Scientist: The target is ribosomal protein S18-alanine N-acetyltransferase from Terriglobus: MIVRPASAADTDDVLAMIRAVPDLPQWGREALAVTTFGVRSAGAPVRRLLVAEDGGKLAGFVQFVVLLDEAELEGMAVQRACRGQGVGRLLLQHAVEIVRADGATRFHLEVRRSNEAALQLYRSAGFVEVGARRSYYAQPVEDALLLQLSLAKNG

The starting minibinder is: DAMFDILPRFMPRLVDRANLDDPENRRLRAEFERLMREFQETGDEEALDRALEVYPEFLERVEAQE

Modelled complex:
């Protein structure tokens, strides 16, 4: 199992995983690219996409963004056949290391209140609940929990 | 454009950390919000560029006051 930056060749497989998980933002092809806004300037956000692969087949992905001292996990998914094998943990570990190396001191995410598997994963990585958004998810309607991981204070 | 779905998610977190009794912090927040509205309403890329300059200035003040 290897975690690496996505390339253009991965885009169709990542889109397929997104479409299989309605709770994820339903991004189009353009939104999946790693982006820097124009000429990179101080304060510009950087969006990154990592994939987990095994023998050339994608097992999962994580997309996140860093803006100075803040970061946000925008989406993560693991192929159904690959669940329960630590793929989500491996993706999250790589994302945290990049976020820390980029200088962020806070890493944020939202998760469906009833998603016990994801909550267990995030809590084991040190994320703690800092709030909720009422009726954030649909089908069924459900609150989101807001989680945060604190990192090194001075980068 | 990915930038104007990202910046609005981050600014409220910075505002929540800020000492808003400081009038310069209120000015920087107001200026950021005005620039983002201008960008959203008109597509003016210069307003977005200026908002990206305001954010790190505000962050520096917030960190100094924490």
């Amino acid at each position: 199992m290897i975690v690496r930056p996505a390339s253009a060749a991965d885009t169709d497989d990542v889109l397929a995983m997104i479409r299989a998980v309605p709770d994820l933002p339903q991004w189009g092809r353009e939104a999946l690219a790693v982006t820097t806004f124009g000429v990179r300037s101080a304060g510009a956000p950087v969006r990154r996409l990592l994939v987990a692969e095994d023998g050339g087949k994608l097992a999962g992905f994580v997309q996140f963004v860093v803006l100075l001292d803040e970061a946000e996990l925008e989406g993560m998914a693991v192929q159904r056949a690959c669940r329960g094998q630590g793929v989500g943990r491996l993706l999250l570990q790589h994302a945290v290391e990049i976020v820390r190396a980029d200088g962020a001191t806070r890493f944020h995410l939202e998760v469906r209140r009833s998603n016990e598997a994801a909550l267990q994963l995030y809590r084991s990585a040190g994320f703690v609940e800092v709030g909720a958004r009422r009726s954030y998810y649909a089908q069924p309607v459900e609150d989101a929990l807001l989680l945060q991981l604190s990192l090194a204070k001075n980068g | 454009d990915a930038m104007f779905d990202i910046l609005p998610r981050f600014m409220p977190r910075l505002v929540d950390r800020a000492n808003l009794d400081d009038p310069e912090n209120r000015r920087l927040r107001a200026e950021f919000e005005r620039l983002m509205r201008e960008f959203q309403e008109t597509g003016d890329e210069e307003a977005l560029d200026r908002a990206l300059e305001v954010y790190p200035e505000f962050l520096e003040r917030v960190e100094a006051q924490e």

All structures and binding effects discussed here are computed predictions, not measurements.

Would p.Pro56Ile in the binder be a gain or a loss for binding?

Colleague: A predicted gain, so this mutant becomes the parent sequence. Pro56, in helix 3, rests against target Gly43, whereas isoleucine grazes target Ala42, Gly43 and Leu68. Binder Asp1 and Glu45 gain salt bridges to target Arg40, and binder Leu7 meets target Leu67. Removing a proline may regularize the helix and help it settle.

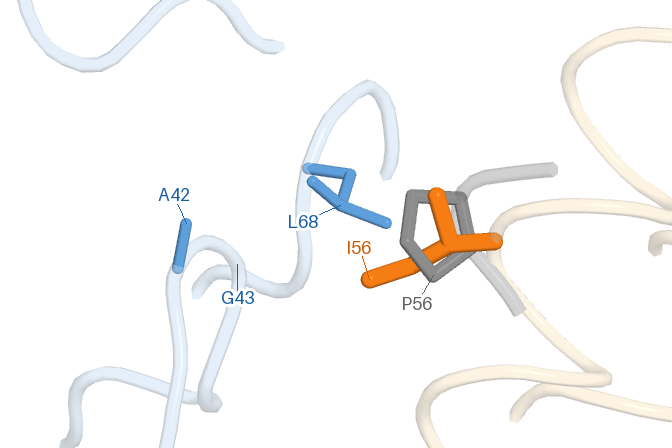
Binder p.Pro56Ile, with the old side chain gray, the new one orange, and target Ala42, Gly43 and Leu68 blue. These views use one predicted model apiece and draw its polar contacts as dashes; the text goes by what most predictions agree on, which may be fewer bonds.

Scientist: True or false: a mutant with p.Arg13Leu, p.Leu48Asp and p.Asp49Trp would outperform the parent sequence.

Colleague: False, it is predicted to underperform. In helix 1, Leu13 keeps arginine's contact with target His108 but loses its salt bridge to target Glu72. In helix 3, Asp48 loses a light touch on target Arg40, and Trp49 trades a salt bridge with that arginine for contact with target Ser41 and Ala44. Lost charge pairing may be the cost, though no mutation is isolated.

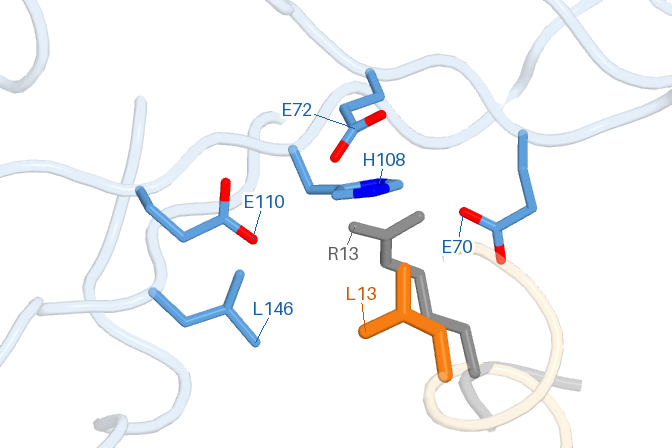
Binder p.Arg13Leu with target Glu70, Glu72, His108, Glu110 and Leu146.

Scientist: Can p.Arg17Gln be regarded as beneficial for engaging the target?

Colleague: No, it is predicted to be highly detrimental. Arg17, in helix 1, forms salt bridges with target Asp69 and Glu70, despite the target's positive Arg106 nearby. The mutant cannot be placed reliably, which suggests that neutral glutamine is a poor substitute beside this acidic pair.

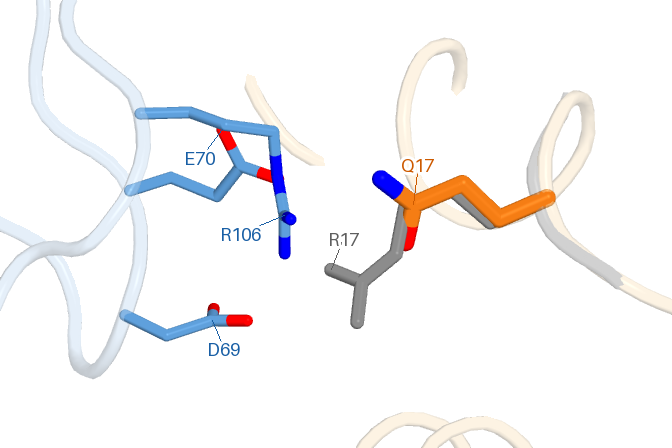
Binder p.Arg17Gln laid onto the parent's pose, with target Asp69, Glu70 and Arg106.

Scientist: Would p.Arg13Lys, p.Glu45Asp and p.Ile56Leu together be a gain or a loss?

Colleague: A computed loss. Lys13 retains the contacts with target Glu72 and His108, and Leu56 lies against target Leu68. However, the shorter Asp45 loses the salt bridge to target Arg40, as does binder Asp1, while binder Leu7 and Tyr55 lose their packing against target Leu67 and Leu68, respectively. Conservative changes can apparently disturb the fit together.

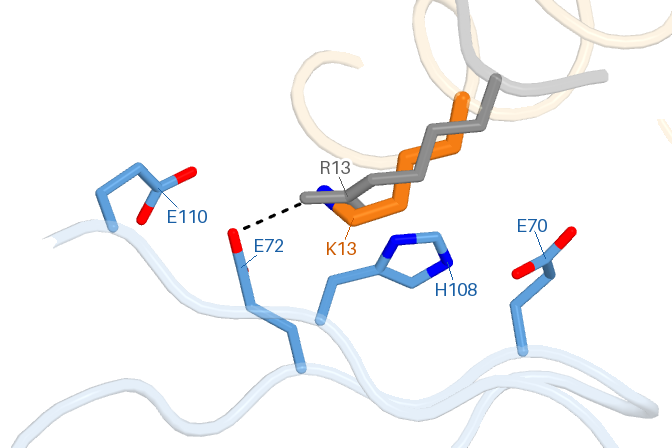
Binder p.Arg13Lys with target Glu70, Glu72, His108 and Glu110.

Scientist: True or false: combining p.Phe10Val with p.Ile56Leu would beat the parent sequence.

Colleague: False, it is expected to fall far short. Phe10, in helix 1, spreads across target Val65, Leu67, Glu70, Ala71 and Glu72. Valine is probably too small to cover that patch, but the mutant has no dependable placement, and Leu56 may contribute.

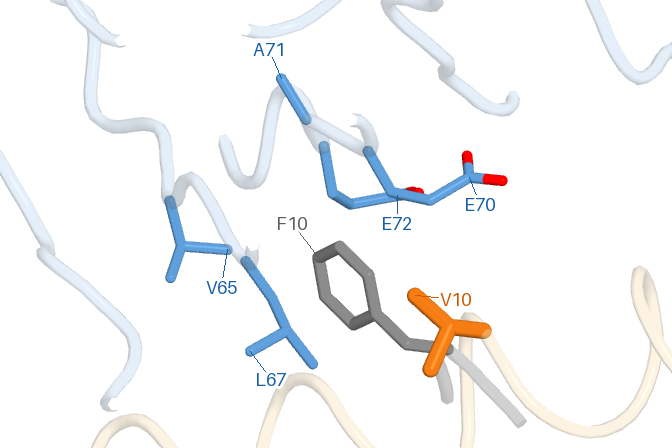
Binder p.Phe10Val with target Val65, Leu67, Glu70, Ala71 and Glu72.

Scientist: Can p.Ala2Glu with p.Asp16Glu be considered beneficial?

Colleague: Yes, the pair is predicted to help, and both helix 1 mutations enter the parent sequence. Ala2 brushes target Arg47, and Glu2 brushes target Pro45 as well. Position 16 has no lasting contact either way. An acid near Arg47 could be favorable, yet binder Asp1, Glu45 and Asp49 lose salt bridges to target Arg40, so the contacts do not readily explain the gain.

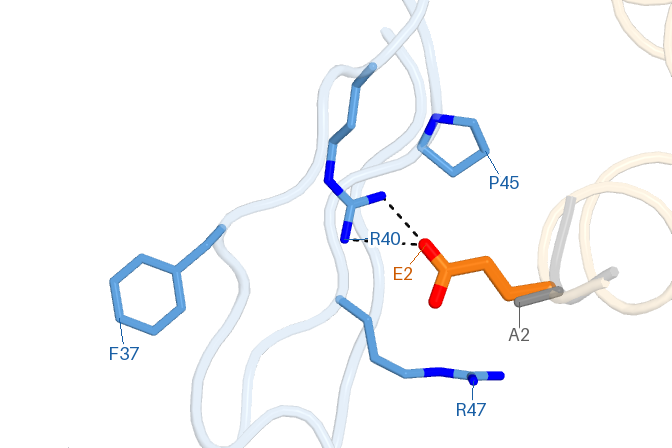
Binder p.Ala2Glu with target Phe37, Arg40, Pro45 and Arg47.

Scientist: Would p.Phe10Leu with p.Arg17Phe be a gain or a loss?

Colleague: A large predicted loss, with no trustworthy bound arrangement. Leucine offers less surface than phenylalanine to target Val65 and Leu67, and Phe17 cannot replace the salt bridges to target Asp69 and Glu70. Either change could be responsible.

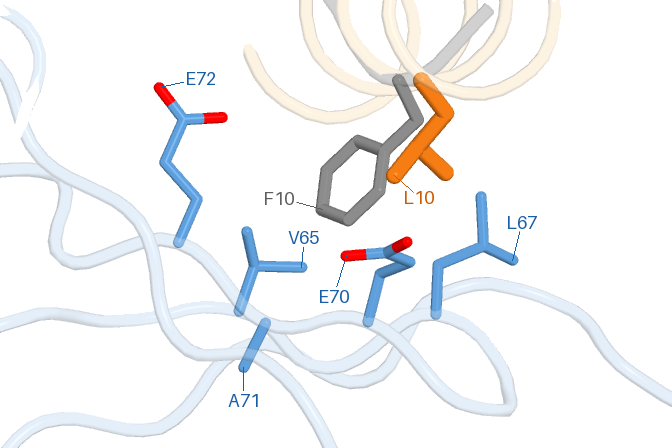
Binder p.Phe10Leu laid onto the parent's pose, with target Val65, Leu67, Glu70, Ala71 and Glu72.

Scientist: True or false: p.Phe10Leu with p.Glu63Leu would outperform the parent sequence.

Colleague: False, its predicted binding is far worse, and its placement is again uncertain. Glu63, in helix 3, sits near target Asp69, so removing its charge should ease a repulsion. Suspicion therefore falls on losing the binder's Phe10 ring, although that change never appears alone.

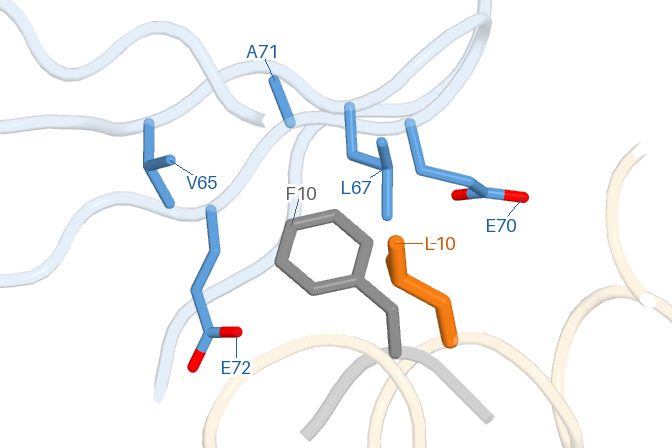
Binder p.Phe10Leu with target Val65, Leu67, Glu70, Ala71 and Glu72.

Scientist: Can p.Leu59Trp be regarded as beneficial?

Colleague: Yes, the predicted benefit is large, and it joins the parent sequence. Leu59, in helix 3, lies against the target's loop residues Leu68 and Asp69. Tryptophan keeps both contacts and adds a hydrogen bond to Asp69, while binder Ile56 settles against target Gly43. A broad ring bearing an NH donor seems well suited to neighboring hydrophobic and acidic residues.

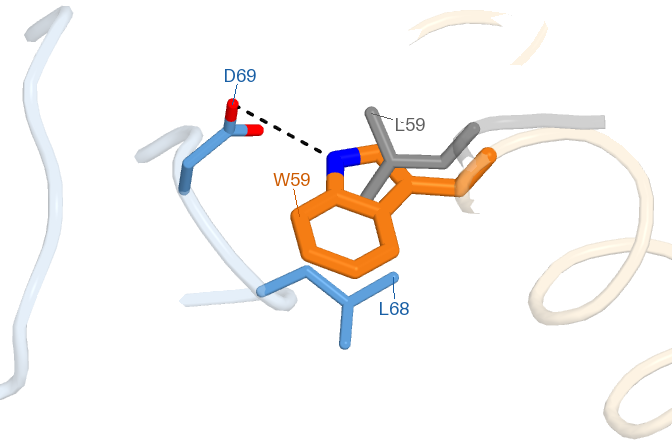
Binder p.Leu59Trp with target Leu68 and Asp69.

Scientist: Would p.Asp5Arg be a gain or a loss?

Colleague: Neither one, by prediction, so the parent sequence stays. Asp5, in helix 1, pairs with target Arg47 but also lies near the target's negative Glu74. Arginine makes no stable contact, while binder Glu2 and Met3 gain packing against target Phe37. Losing both an attraction and a repulsion may roughly balance out.

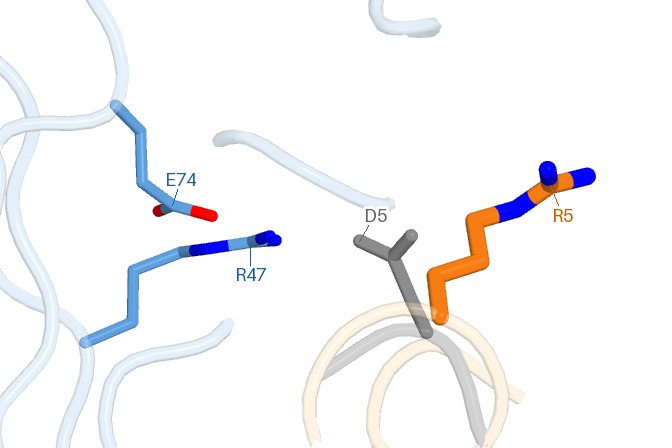
Binder p.Asp5Arg with target Arg47 and Glu74.

Scientist: True or false: p.Arg61Asn would outperform the parent sequence.

Colleague: False, the two are predicted to roughly tie, and Arg61 stays. Neither side chain at this helix 3 position engages the target. Binder Asp5 loses its salt bridge to target Arg47 at no evident cost.

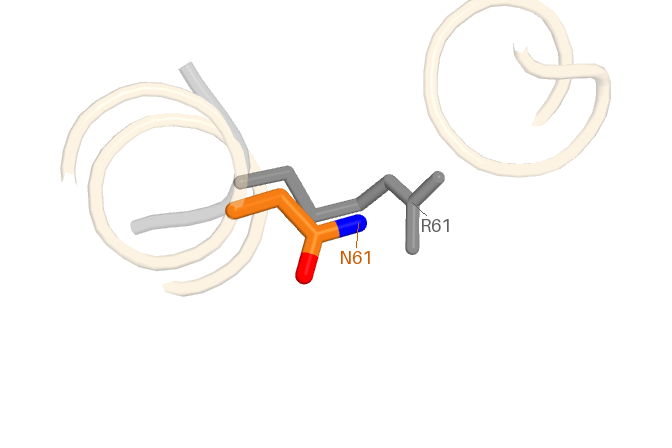
Binder p.Arg61Asn, with no target residue near enough to draw.

Scientist: Can p.Arg27Lys be considered beneficial?

Colleague: No, it is computed to be inconsequential and is not kept. This helix 2 position makes no lasting target contact with either residue, and the charge is unchanged. A salt bridge from binder Glu2 to target Arg47 disappears with little apparent effect.

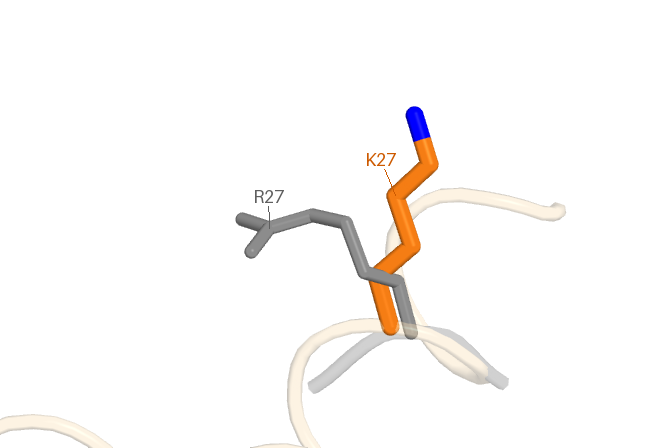
Binder p.Arg27Lys, with no target residue near enough to draw.

Scientist: Would p.Asp49Ala be a gain or a loss?

Colleague: Neither, in the predictions, so Asp49 remains. Its salt bridge to target Arg40 is already absent in this parent, and alanine adds no contact, so there is presumably little to lose.

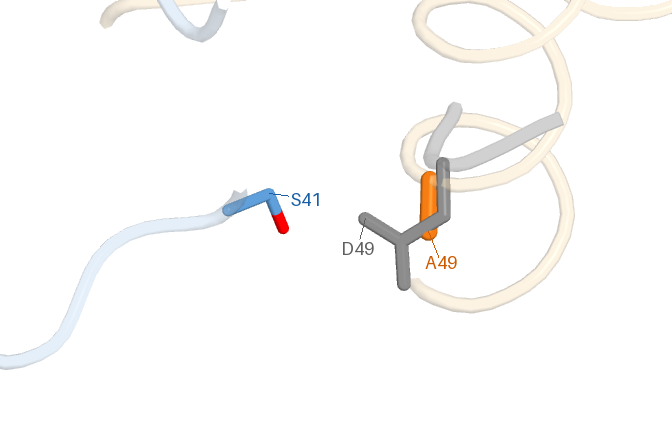
Binder p.Asp49Ala with target Ser41.

Scientist: True or false: p.Trp59His would beat the parent sequence.

Colleague: False, it is expected to underperform. Histidine still touches target Leu68 and Asp69 and keeps the hydrogen bond to Asp69, so the contact partners do not explain the drop. Tryptophan's larger, more hydrophobic surface may matter beyond that bond.

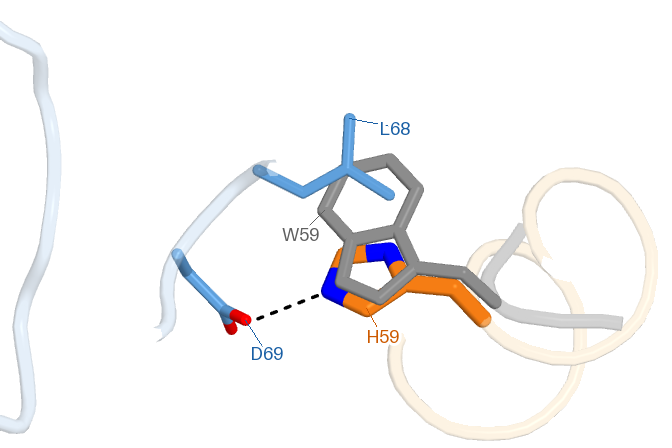
Binder p.Trp59His with target Leu68 and Asp69.

Scientist: Can p.Met3Tyr, p.Pro8Gln and p.Glu63Lys together be regarded as beneficial?

Colleague: Yes, they are predicted to be beneficial, and all enter the parent sequence. In helix 1, Tyr3 lies against target Phe37 and Gly38, whereas methionine meets target Pro45. Position 8 has no stable contact before or after, though removing proline may steady the helix. Lys63 turns a repulsion from target Asp69 into a salt bridge. Each is plausible, but the credit cannot be divided.

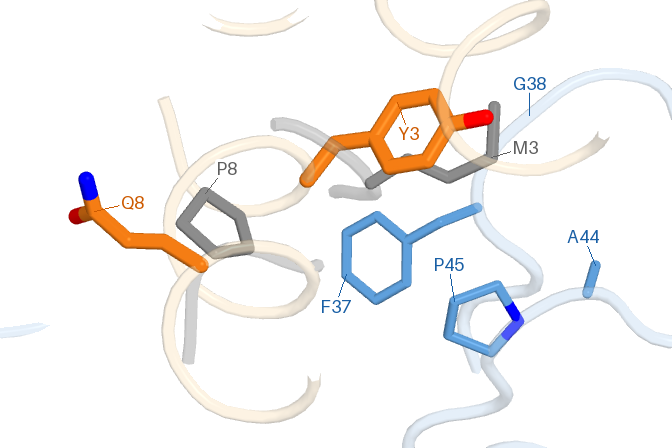
Binder p.Met3Tyr and p.Pro8Gln with target Phe37, Gly38, Ala44 and Pro45.

Scientist: Would p.Leu7Glu be a gain or a loss?

Colleague: A large predicted loss. Leu7, in helix 1, only skims target Pro45 and Leu67, and glutamate holds no contact. Yet the binder shifts, its Glu2 and Tyr3 leave target Phe37, and Tyr3 also leaves target Gly38. A charge is probably poorly tolerated beside this hydrophobic surface, however light the original contact.

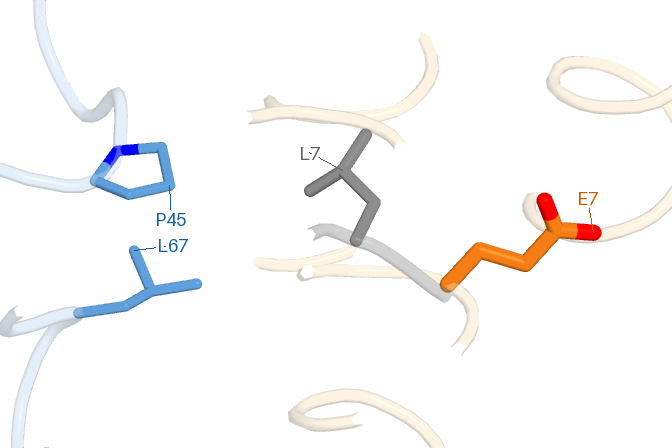
Binder p.Leu7Glu with target Pro45 and Leu67.

Scientist: Which design comes out best overall?

Colleague: The one carrying p.Ala2Glu, p.Met3Tyr, p.Pro8Gln, p.Asp16Glu, p.Pro56Ile, p.Leu59Trp and p.Glu63Lys. It has a confidently modelled interface and is predicted to bind far better than the start. Its sequence is: DEYFDILQRFMPRLVERANLDDPENRRLRAEFERLMREFQETGDEEALDRALEVYIEFWERVKAQE

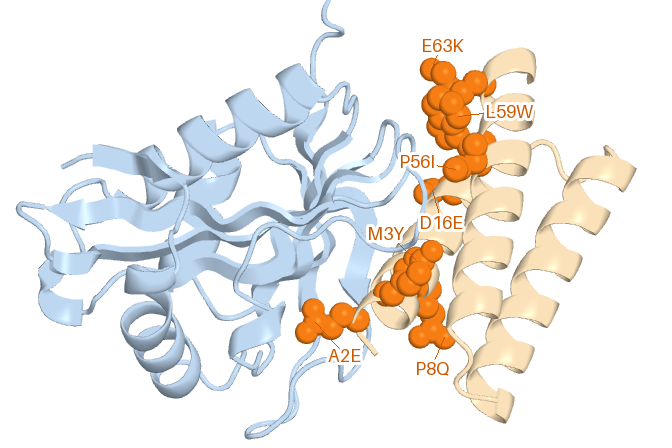
The final complex, with the target pale blue, the binder pale orange and side chains that differ from the start as orange spheres.

Scientist: What does this target want from a binder?

Colleague: The predictions favor hydrophobic contacts bordered by complementary charges. On binder helix 1, that means an aromatic Phe10 over target Val65 and Leu67, Tyr3 and Ile6 against target Phe37, and a nonpolar residue at position 7. Binder Arg9 and Arg13 pair with the target's acidic strands around Glu72, and binder Arg17 with target Asp69 and Glu70.

On helix 3, they favor Tyr55 against target Leu67 and Leu68, isoleucine over proline at 56, a large tryptophan ring at 59 against target Leu68 and Asp69, and possibly a positive charge at 63 beside that aspartate.

They argue against neutralizing binder Arg17, putting an acid at position 7, shrinking Trp59 and, probably, replacing Phe10 with a smaller aliphatic residue. The swaps at binder positions 27, 49 and 61 that neither make nor break a direct contact offer little predicted benefit.